Engineer: The target is a type II toxin-antitoxin system RelE/ParE family toxin from Lactobacillus.

Target sequence: MQKYIIKVTPNVTIALKEIYQSILKVSQSHQTAQNYIKDLEQTMQALNYFPERYRKTPSGKYRRVNFKKYAIFYFIENDTVHIIDVILASSSTVFKY

Starting nanobody, numbered sequentially: QVQLVESGGGLVQAGDSLTLSCAASGRTFSDDGMGWFRQHPGKEREFVASINWIGSSTYYADSVKGRFTISRDDVKNMVYLQMNSLKPEDTAVYYCAANIGGFPYRPEENYDYWGQGTQVTVSS

Modelled complex:
């Protein structure tokens, strides 16, 4: 089975830590926040298999997969999936992709 | 000065269990992703296991799934690799590594700090 290498930008690692804190604040539960991050990271890591299954963005330069209220933007280059942003799907920033 | 020091390696028989420890000093690794890698004689170092900064996600090489478990204890600034049902093909030098960003990477080039390694030898 062909698998891709997953790489993330520093922006994404910062976003993951901010999402953890946001979920912790709302839920008041470390376990809830940990499970949320676990599922989000699993969605990202699952791009190692058939990353082409999600459609390209309007620009044609990126692809998008959603996890709950977040949009995860990435592109494929050689054997690597480059995850470059994780932002709220409701954010106007999604339109730049 | 940042150091990672592996311990717990040794000579065991096939089917035995062994726990590797990785002690970190010079920084607190509670925000780091951690990984274990191994190098067989004459081969490139290969991924074994990784864990994200909070311990909520763990990943394993296919060759060790179901037998090995990575864990962390951020109070003690320690990372562990529990190795069960050891096989002769698990014989290697095992390295602990840290990634400052917290993401549980598979490629070794994404890890910023490395230990010196500990030898595990599994006899048949």
């Amino acid at each position: 089975m062909q698998k891709y290498i997953i790489k993330v930008t520093p922006n994404v690692t910062i976003a993951l830590k901010e999402i953890y804190q946001s979920i912790l604040k709302v839920s008041q539960s470390h376990q809830t926040a940990q499970n949320y991050i676990k599922d989000l990271e699993q969605t990202m890591q699952a791009l190692n298999y058939f990353p082409e299954r999600y459609r390209k963005t309007p620009s044609g330069k990126y692809r998008r997969v959603n996890f709950k209220k977040y949009a995860i933007f990435y592109f494929i280059e050689n054997d690597t999936v480059h995850i470059i942003d994780v932002i709220l799907a409701s954010s106007s920033t999604v339109f730049k992709y | 000065q940042v150091q990672l020091v592996e311990s717990g390696g040794g000579l065991v028989q096939a089917g035995d269990s062994l726990t590797l420890s990785c002690a970190a000093s010079g920084r607190t690794f509670s925000d780091d992703g951690m990984g274990w890698f191994r190098q067989h004689p004459g081969k490139e170092r290969e991924f074994v296991a990784s864990i994200n900064w909070i311990g909520s996600s763990t990943y394993y090489a296919d060759s060790v799934k179901g037998r090995f478990t990575i864990s962390r204890d951020d109070v003690k600034n320690m990372v562990y690799l529990q190795m069960n049902s050891l096989k002769p093909e698990d014989t290697a030098v095992y390295y602990c590594a840290a990634n400052i960003g917290g993401f549980p990477y598979r490629p070794e080039e994404n890890y910023d700090y490395w230990g010196q390694g500990t030898q595990v030898t599994v006899s048949s």

Every structure and effect here is predicted, and none is measured.

What verdict would you give the binder mutation p.Phe103Arg?

Analyst: Very unfavourable; predicted binding falls sharply. Phe103, in CDR3, rests against the target's Ile6, Val8, Met44 and Gln45, whereas the arginine mutant cannot be placed reliably. This largely hydrophobic patch probably suits an aromatic ring much better than a charged side chain.

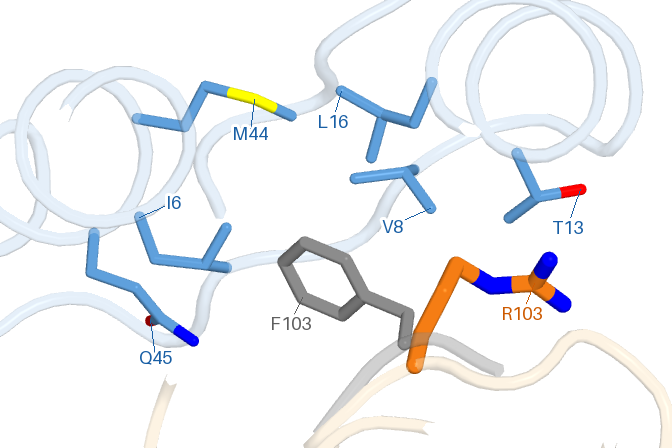
Close-up of p.Phe103Arg laid onto the earlier pose, with the old side chain gray, the new one orange, and target residues including Ile6, Val8, Met44 and Gln45 blue. Here and below, any dashes link polar atoms that lie close in one sampled model; some don't hold up in repeat predictions, and the text doesn't count them.

Engineer: How would you sum up p.Ile54Ser?

Analyst: A steep predicted decline. Ile54, in CDR2, lies against the target's helical residues Tyr20, Gln34 and Ile37. With serine, no dependable binding arrangement emerges, presumably because a small polar group cannot cover that surface.

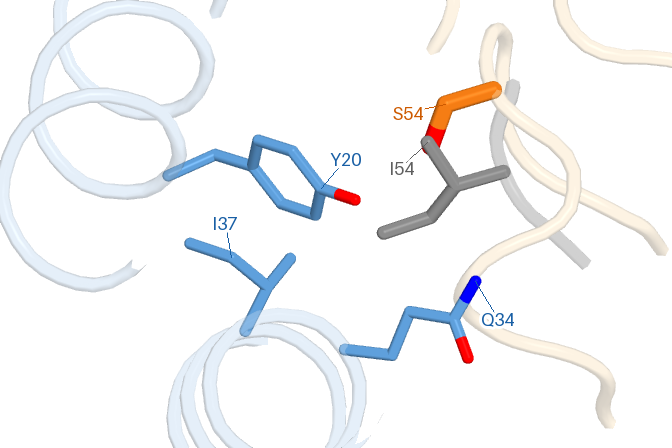
Close-up of p.Ile54Ser with target Tyr20, Gln34 and Ile37.

Engineer: Would p.Asn52Asp be preferred over the running best, still the starting design?

Analyst: Yes, it is predicted to bind better, and it becomes the running best. Asn52, in CDR2, touches and hydrogen-bonds to target Glu41. Aspartate keeps the contact but trades the bond for a close approach of like charges. The binder's Tyr105 and Pro107 also lose packing against target Val8 and Ile5, respectively. These contacts do not explain the gain.

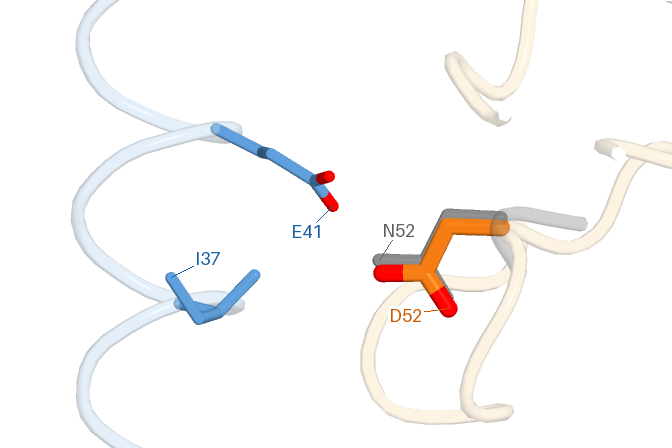
Close-up of p.Asn52Asp with target Ile37 and Glu41.

Engineer: With Asp52 in place, what is your verdict on p.Ile54Ser?

Analyst: Very unfavourable again; modelled binding drops a long way. Serine makes no lasting contact where isoleucine meets target Tyr20, Gln34 and Ile37. The binder's Ser56 also slips off target Lys38, and its Phe103 off Ile6. Hydrophobic bulk seems to matter here in both backgrounds.

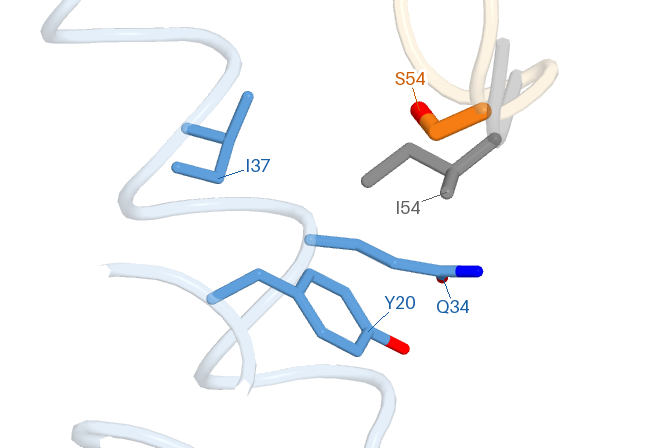
Close-up of p.Ile54Ser with target Tyr20, Gln34 and Ile37.

Engineer: What does p.Phe103His do?

Analyst: It brings a large predicted decline. The phenylalanine's fit against target Ile6, Val8, Met44 and Gln45 gives way to an uncertain pose. Histidine is aromatic but smaller and more polar, so a ring alone is apparently not enough.

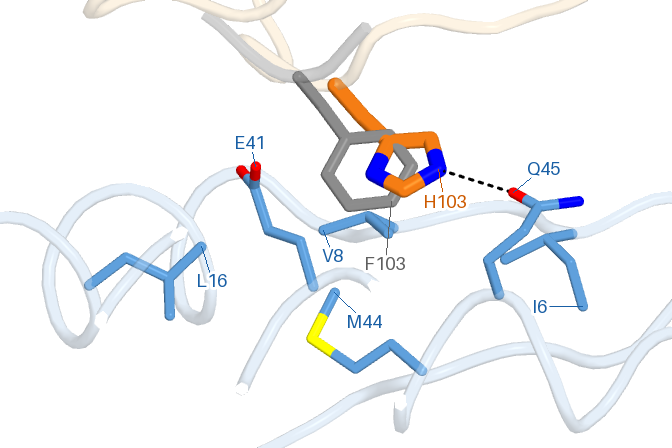
Close-up of p.Phe103His with target residues including Ile6, Val8, Met44 and Gln45.

Engineer: Would you choose p.Ser56Pro over the running best?

Analyst: No, the running best is expected to bind better. Ser56, in CDR2, sits against target Gln34 and Lys38; proline instead makes a backbone hydrogen bond to Gln34, and the pose moves. Binder Asp31 and Trp53 reach target Thr13, and Ile54 replaces Trp53 against target Leu16. However, hydrogen bonds from binder Ser57 to target Glu41 and from binder Tyr105 to the Val8 backbone disappear. Proline's rigidity may force this poorer arrangement.

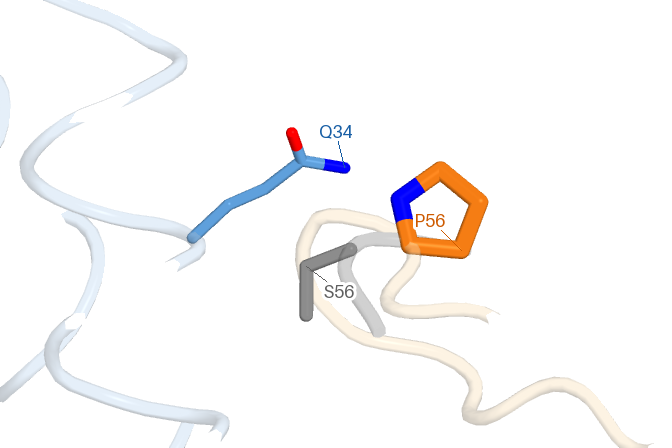
Close-up of p.Ser56Pro with target Gln34, the old binder laid onto the new pose.

Engineer: How do you judge p.Pro107Asp?

Analyst: Very favourable; predicted binding rises markedly, and this mutant becomes the running best. Pro107, in CDR3, only grazes Ile5 on a target strand, while aspartate settles against it. Binder Pro104 also gains contact with target Glu41. Replacing proline may let the loop seat more closely.

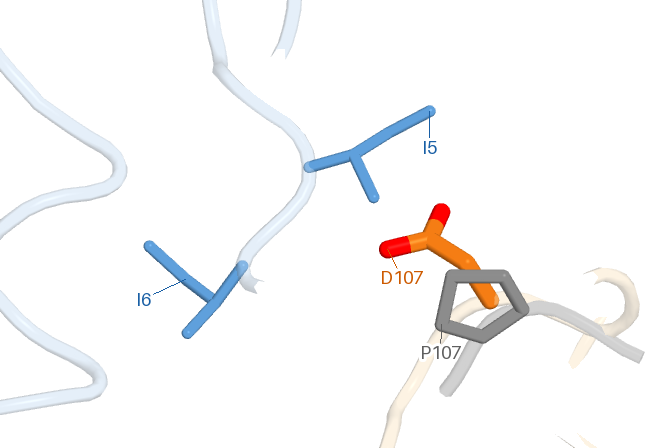
Close-up of p.Pro107Asp with target Ile5 and Ile6.

Engineer: Briefly, what is the consequence of p.Tyr105Phe?

Analyst: A large computed decline. Tyr105, in CDR3, lies along target Ile6 and Lys7 and hydrogen-bonds to the Val8 backbone. Phenylalanine keeps only the Ile6 contact. Binder Phe103 picks up target Leu16 and Glu41, while Pro104 loses Glu41. Since the mutation removes just a hydroxyl, that group probably anchors the loop to the strand.

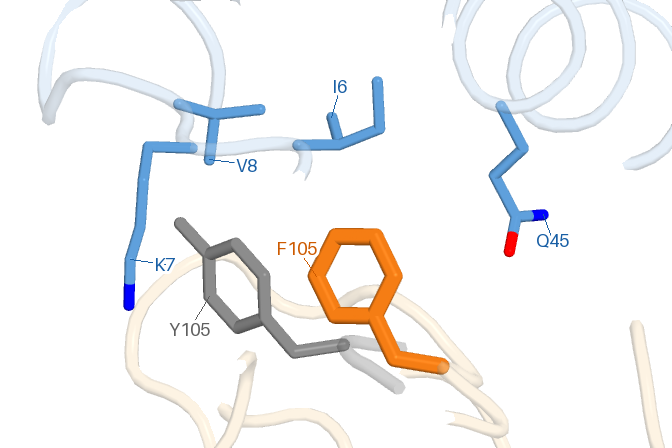
Close-up of p.Tyr105Phe with target Ile6, Lys7, Val8 and Gln45.

Engineer: Is p.Asp52Ser preferable to the running best?

Analyst: No, it is predicted to bind far worse. Serine removes the like-charge pairing but hardly reaches target Glu41. Binder Trp53 loses target Leu16 and Ile37, and binder Asp31 swaps its backbone hydrogen bond to Lys17 for a salt bridge. New contacts from binder Ser57 to Lys38 and Phe103 to Glu41 do not compensate. Aspartate may help position the neighbouring tryptophan.

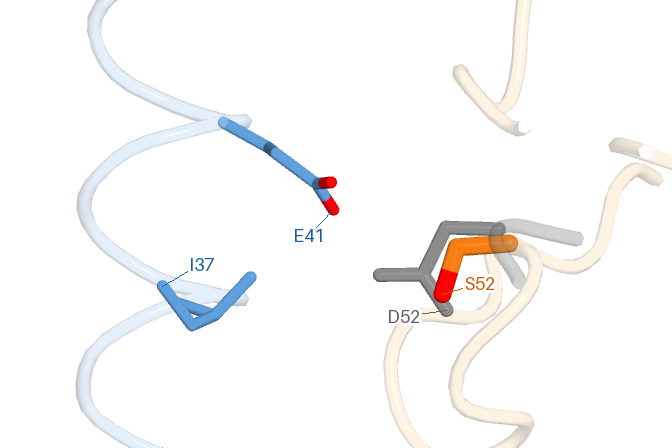
Close-up of p.Asp52Ser with target Ile37 and Glu41.

Engineer: What verdict does p.Asp107His get?

Analyst: Neutral; predicted binding is about level, so Asp107 stays. Histidine rests against target Ile5 as aspartate does, suggesting that negative charge is not essential here.

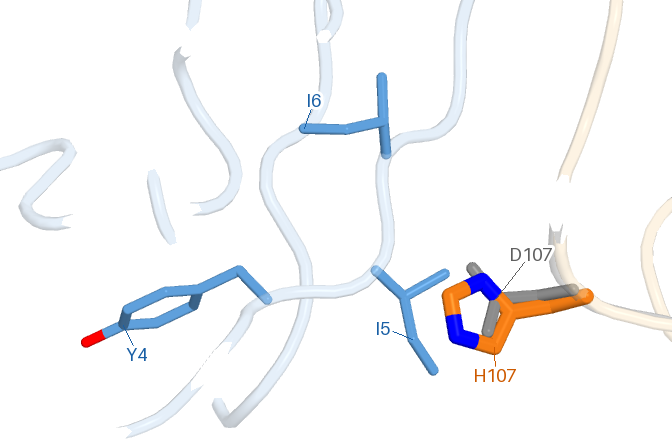
Close-up of p.Asp107His with target Tyr4, Ile5 and Ile6.

Engineer: How would you describe the effect of p.Ile100Thr?

Analyst: Essentially none is predicted, and Ile100 is kept. Neither side chain at this CDR3 position holds a contact with the target, which probably explains why a more polar one is tolerated.

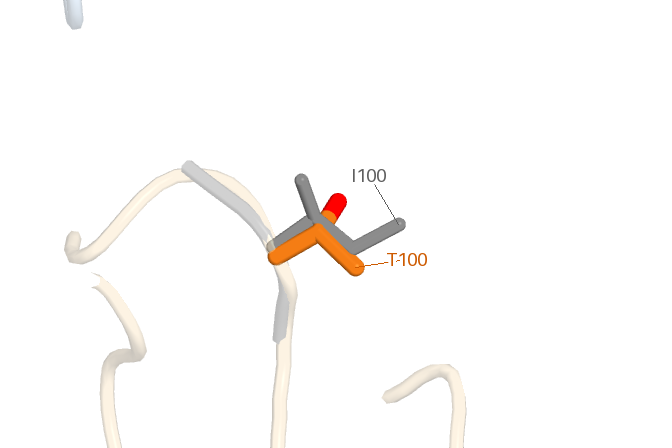
Close-up of p.Ile100Thr, with no target residue near enough to be drawn.

Engineer: Would p.Asn110Asp be favoured over the running best?

Analyst: No, the running best binds better in the prediction. Asn110, in CDR3, hydrogen-bonds to target Lys7 and the Ile6 backbone. Aspartate forms a salt bridge with Lys7 but loses the backbone bond, perhaps because it lacks the amide's hydrogen donor. Binder Pro104 also loses its packing against target Glu41, and Tyr105 against Ile6.

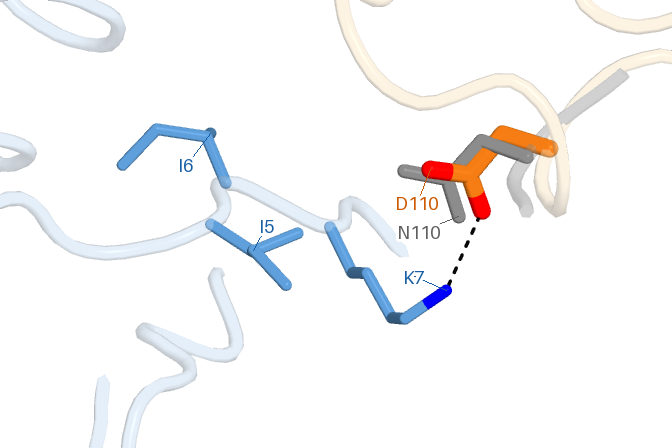
Close-up of p.Asn110Asp with target Ile5, Ile6 and Lys7.

Engineer: What is your assessment of p.Pro104Asn?

Analyst: Very unfavourable; expected binding goes down sharply. Pro104, in CDR3, presses against target Glu41 and makes a backbone hydrogen bond to Gln45. Asparagine keeps only the bond, and binder Ser57 loses its hydrogen bond to Glu41. The proline ring plausibly supplies both packing and a useful loop shape.

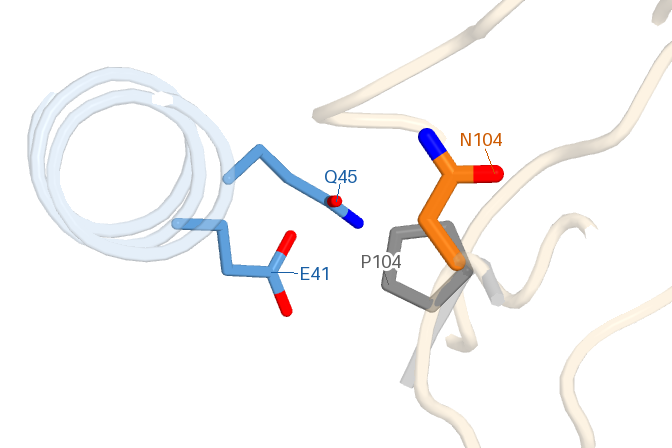
Close-up of p.Pro104Asn with target Glu41 and Gln45.

Engineer: In short, what follows from p.Asp107Trp?

Analyst: A steep modelled decline. Tryptophan retains aspartate's contact with target Ile5 and adds Ile6, so the contacts alone do not account for it. The large ring may be awkward to accommodate beside the strand.

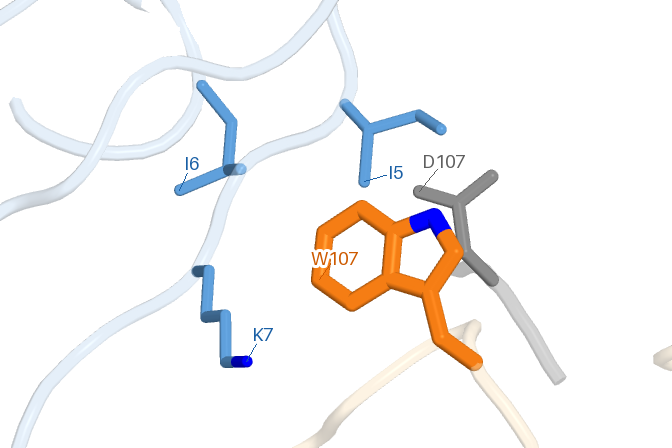
Close-up of p.Asp107Trp with target Ile5, Ile6 and Lys7.

Engineer: Would you take p.Asp107Gln over the running best?

Analyst: No, its predicted binding is weaker. Glutamine still meets target Ile5, but binder Tyr105 loses its contact with Ile6. Given that histidine is tolerated, glutamine's length and flexibility are likelier causes than the lost charge.

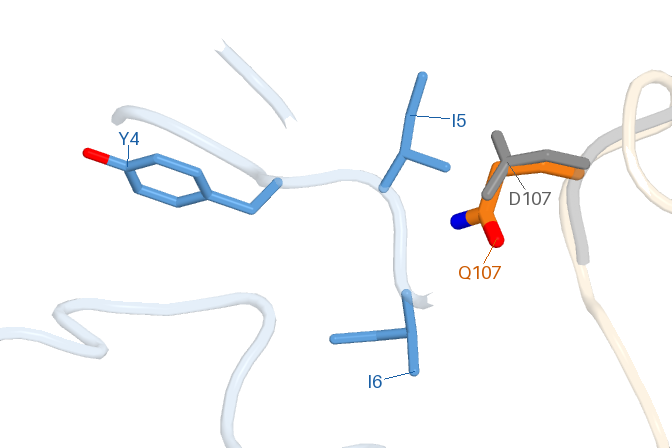
Close-up of p.Asp107Gln with target Tyr4, Ile5 and Ile6.

Engineer: What verdict would you give p.Asp52Glu?

Analyst: Very unfavourable; computed binding falls a long way. Glutamate keeps the like charge near target Glu41 without aspartate's packing. Binder Thr58 and Tyr59 gain contacts with target Lys38, and Tyr59 hydrogen-bonds to Glu41. However, binder Trp53 loses target Tyr20 and Ile37, and binder Asp31 loses its backbone bond to Lys17. With serine also faring badly, this site appears sensitive to side-chain length.

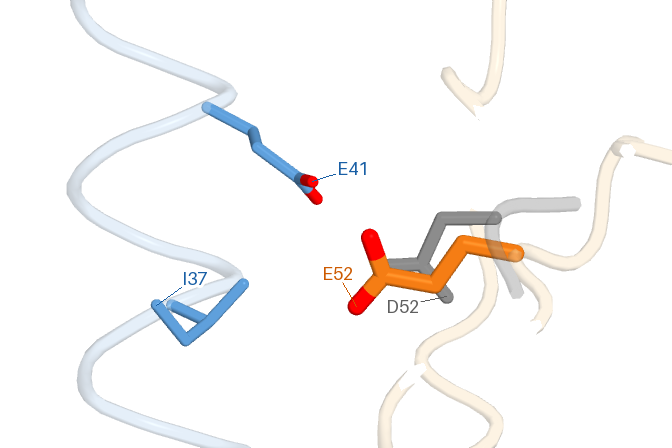
Close-up of p.Asp52Glu with target Ile37 and Glu41.

Engineer: How would you summarise p.Tyr105Pro?

Analyst: A large predicted decline. Proline merely brushes target Gln45, giving up tyrosine's contacts with Ile6, Lys7 and the Val8 backbone. Binder Asp31 gains target Thr13 and trades its backbone bond to Lys17 for a salt bridge. Binder Trp53 hydrogen-bonds to Glu41 but leaves Tyr20, and Ile54 leaves Gln34. Losing the strand anchor seems to unsettle the wider interface.

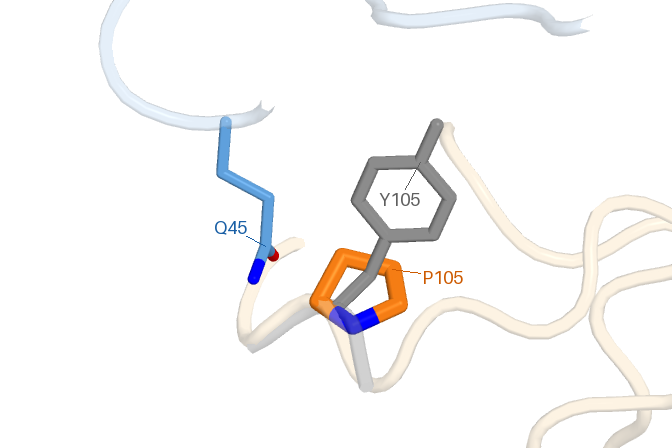
Close-up of p.Tyr105Pro with target Gln45, the old binder laid onto the new pose.

Engineer: Which design is best overall?

Analyst: The p.Asn52Asp/p.Pro107Asp mutant, which has a confidently modelled interface and is predicted to bind far better than the start.

Its sequence: QVQLVESGGGLVQAGDSLTLSCAASGRTFSDDGMGWFRQHPGKEREFVASIDWIGSSTYYADSVKGRFTISRDDVKNMVYLQMNSLKPEDTAVYYCAANIGGFPYRDEENYDYWGQGTQVTVSS

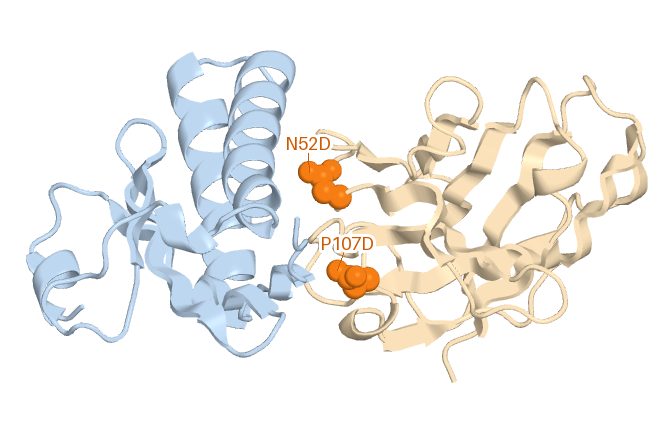
The whole final complex, with the target pale blue, the binder pale orange, and the side chains changed by p.Asn52Asp/p.Pro107Asp as orange spheres.

Engineer: What does this target want from a binder?

Analyst: The predictions favour hydrophobic cover in two places. Binder Trp53 and Ile54 meet the target's helical surface around Tyr20, although Trp53 itself is never varied. Binder Phe103 covers target Ile6, Val8, Met44 and Gln45, with Pro104 beside it against Glu41.

Along the target's strand, they favour hydrogen bonds to the backbone, apparently through the hydroxyl of binder Tyr105 and the amide of Asn110. Binder position 107 does best with aspartate or histidine against target Ile5, and position 52 with aspartate, despite nearby Glu41.

They disfavour polar replacements at binder positions 54, 103 and 104, proline at 56, 105 or 107, and tryptophan or glutamine at 107. The same goes for serine or glutamate at 52, removing the Tyr105 hydroxyl, and trading Asn110's hydrogen bonds for a salt bridge.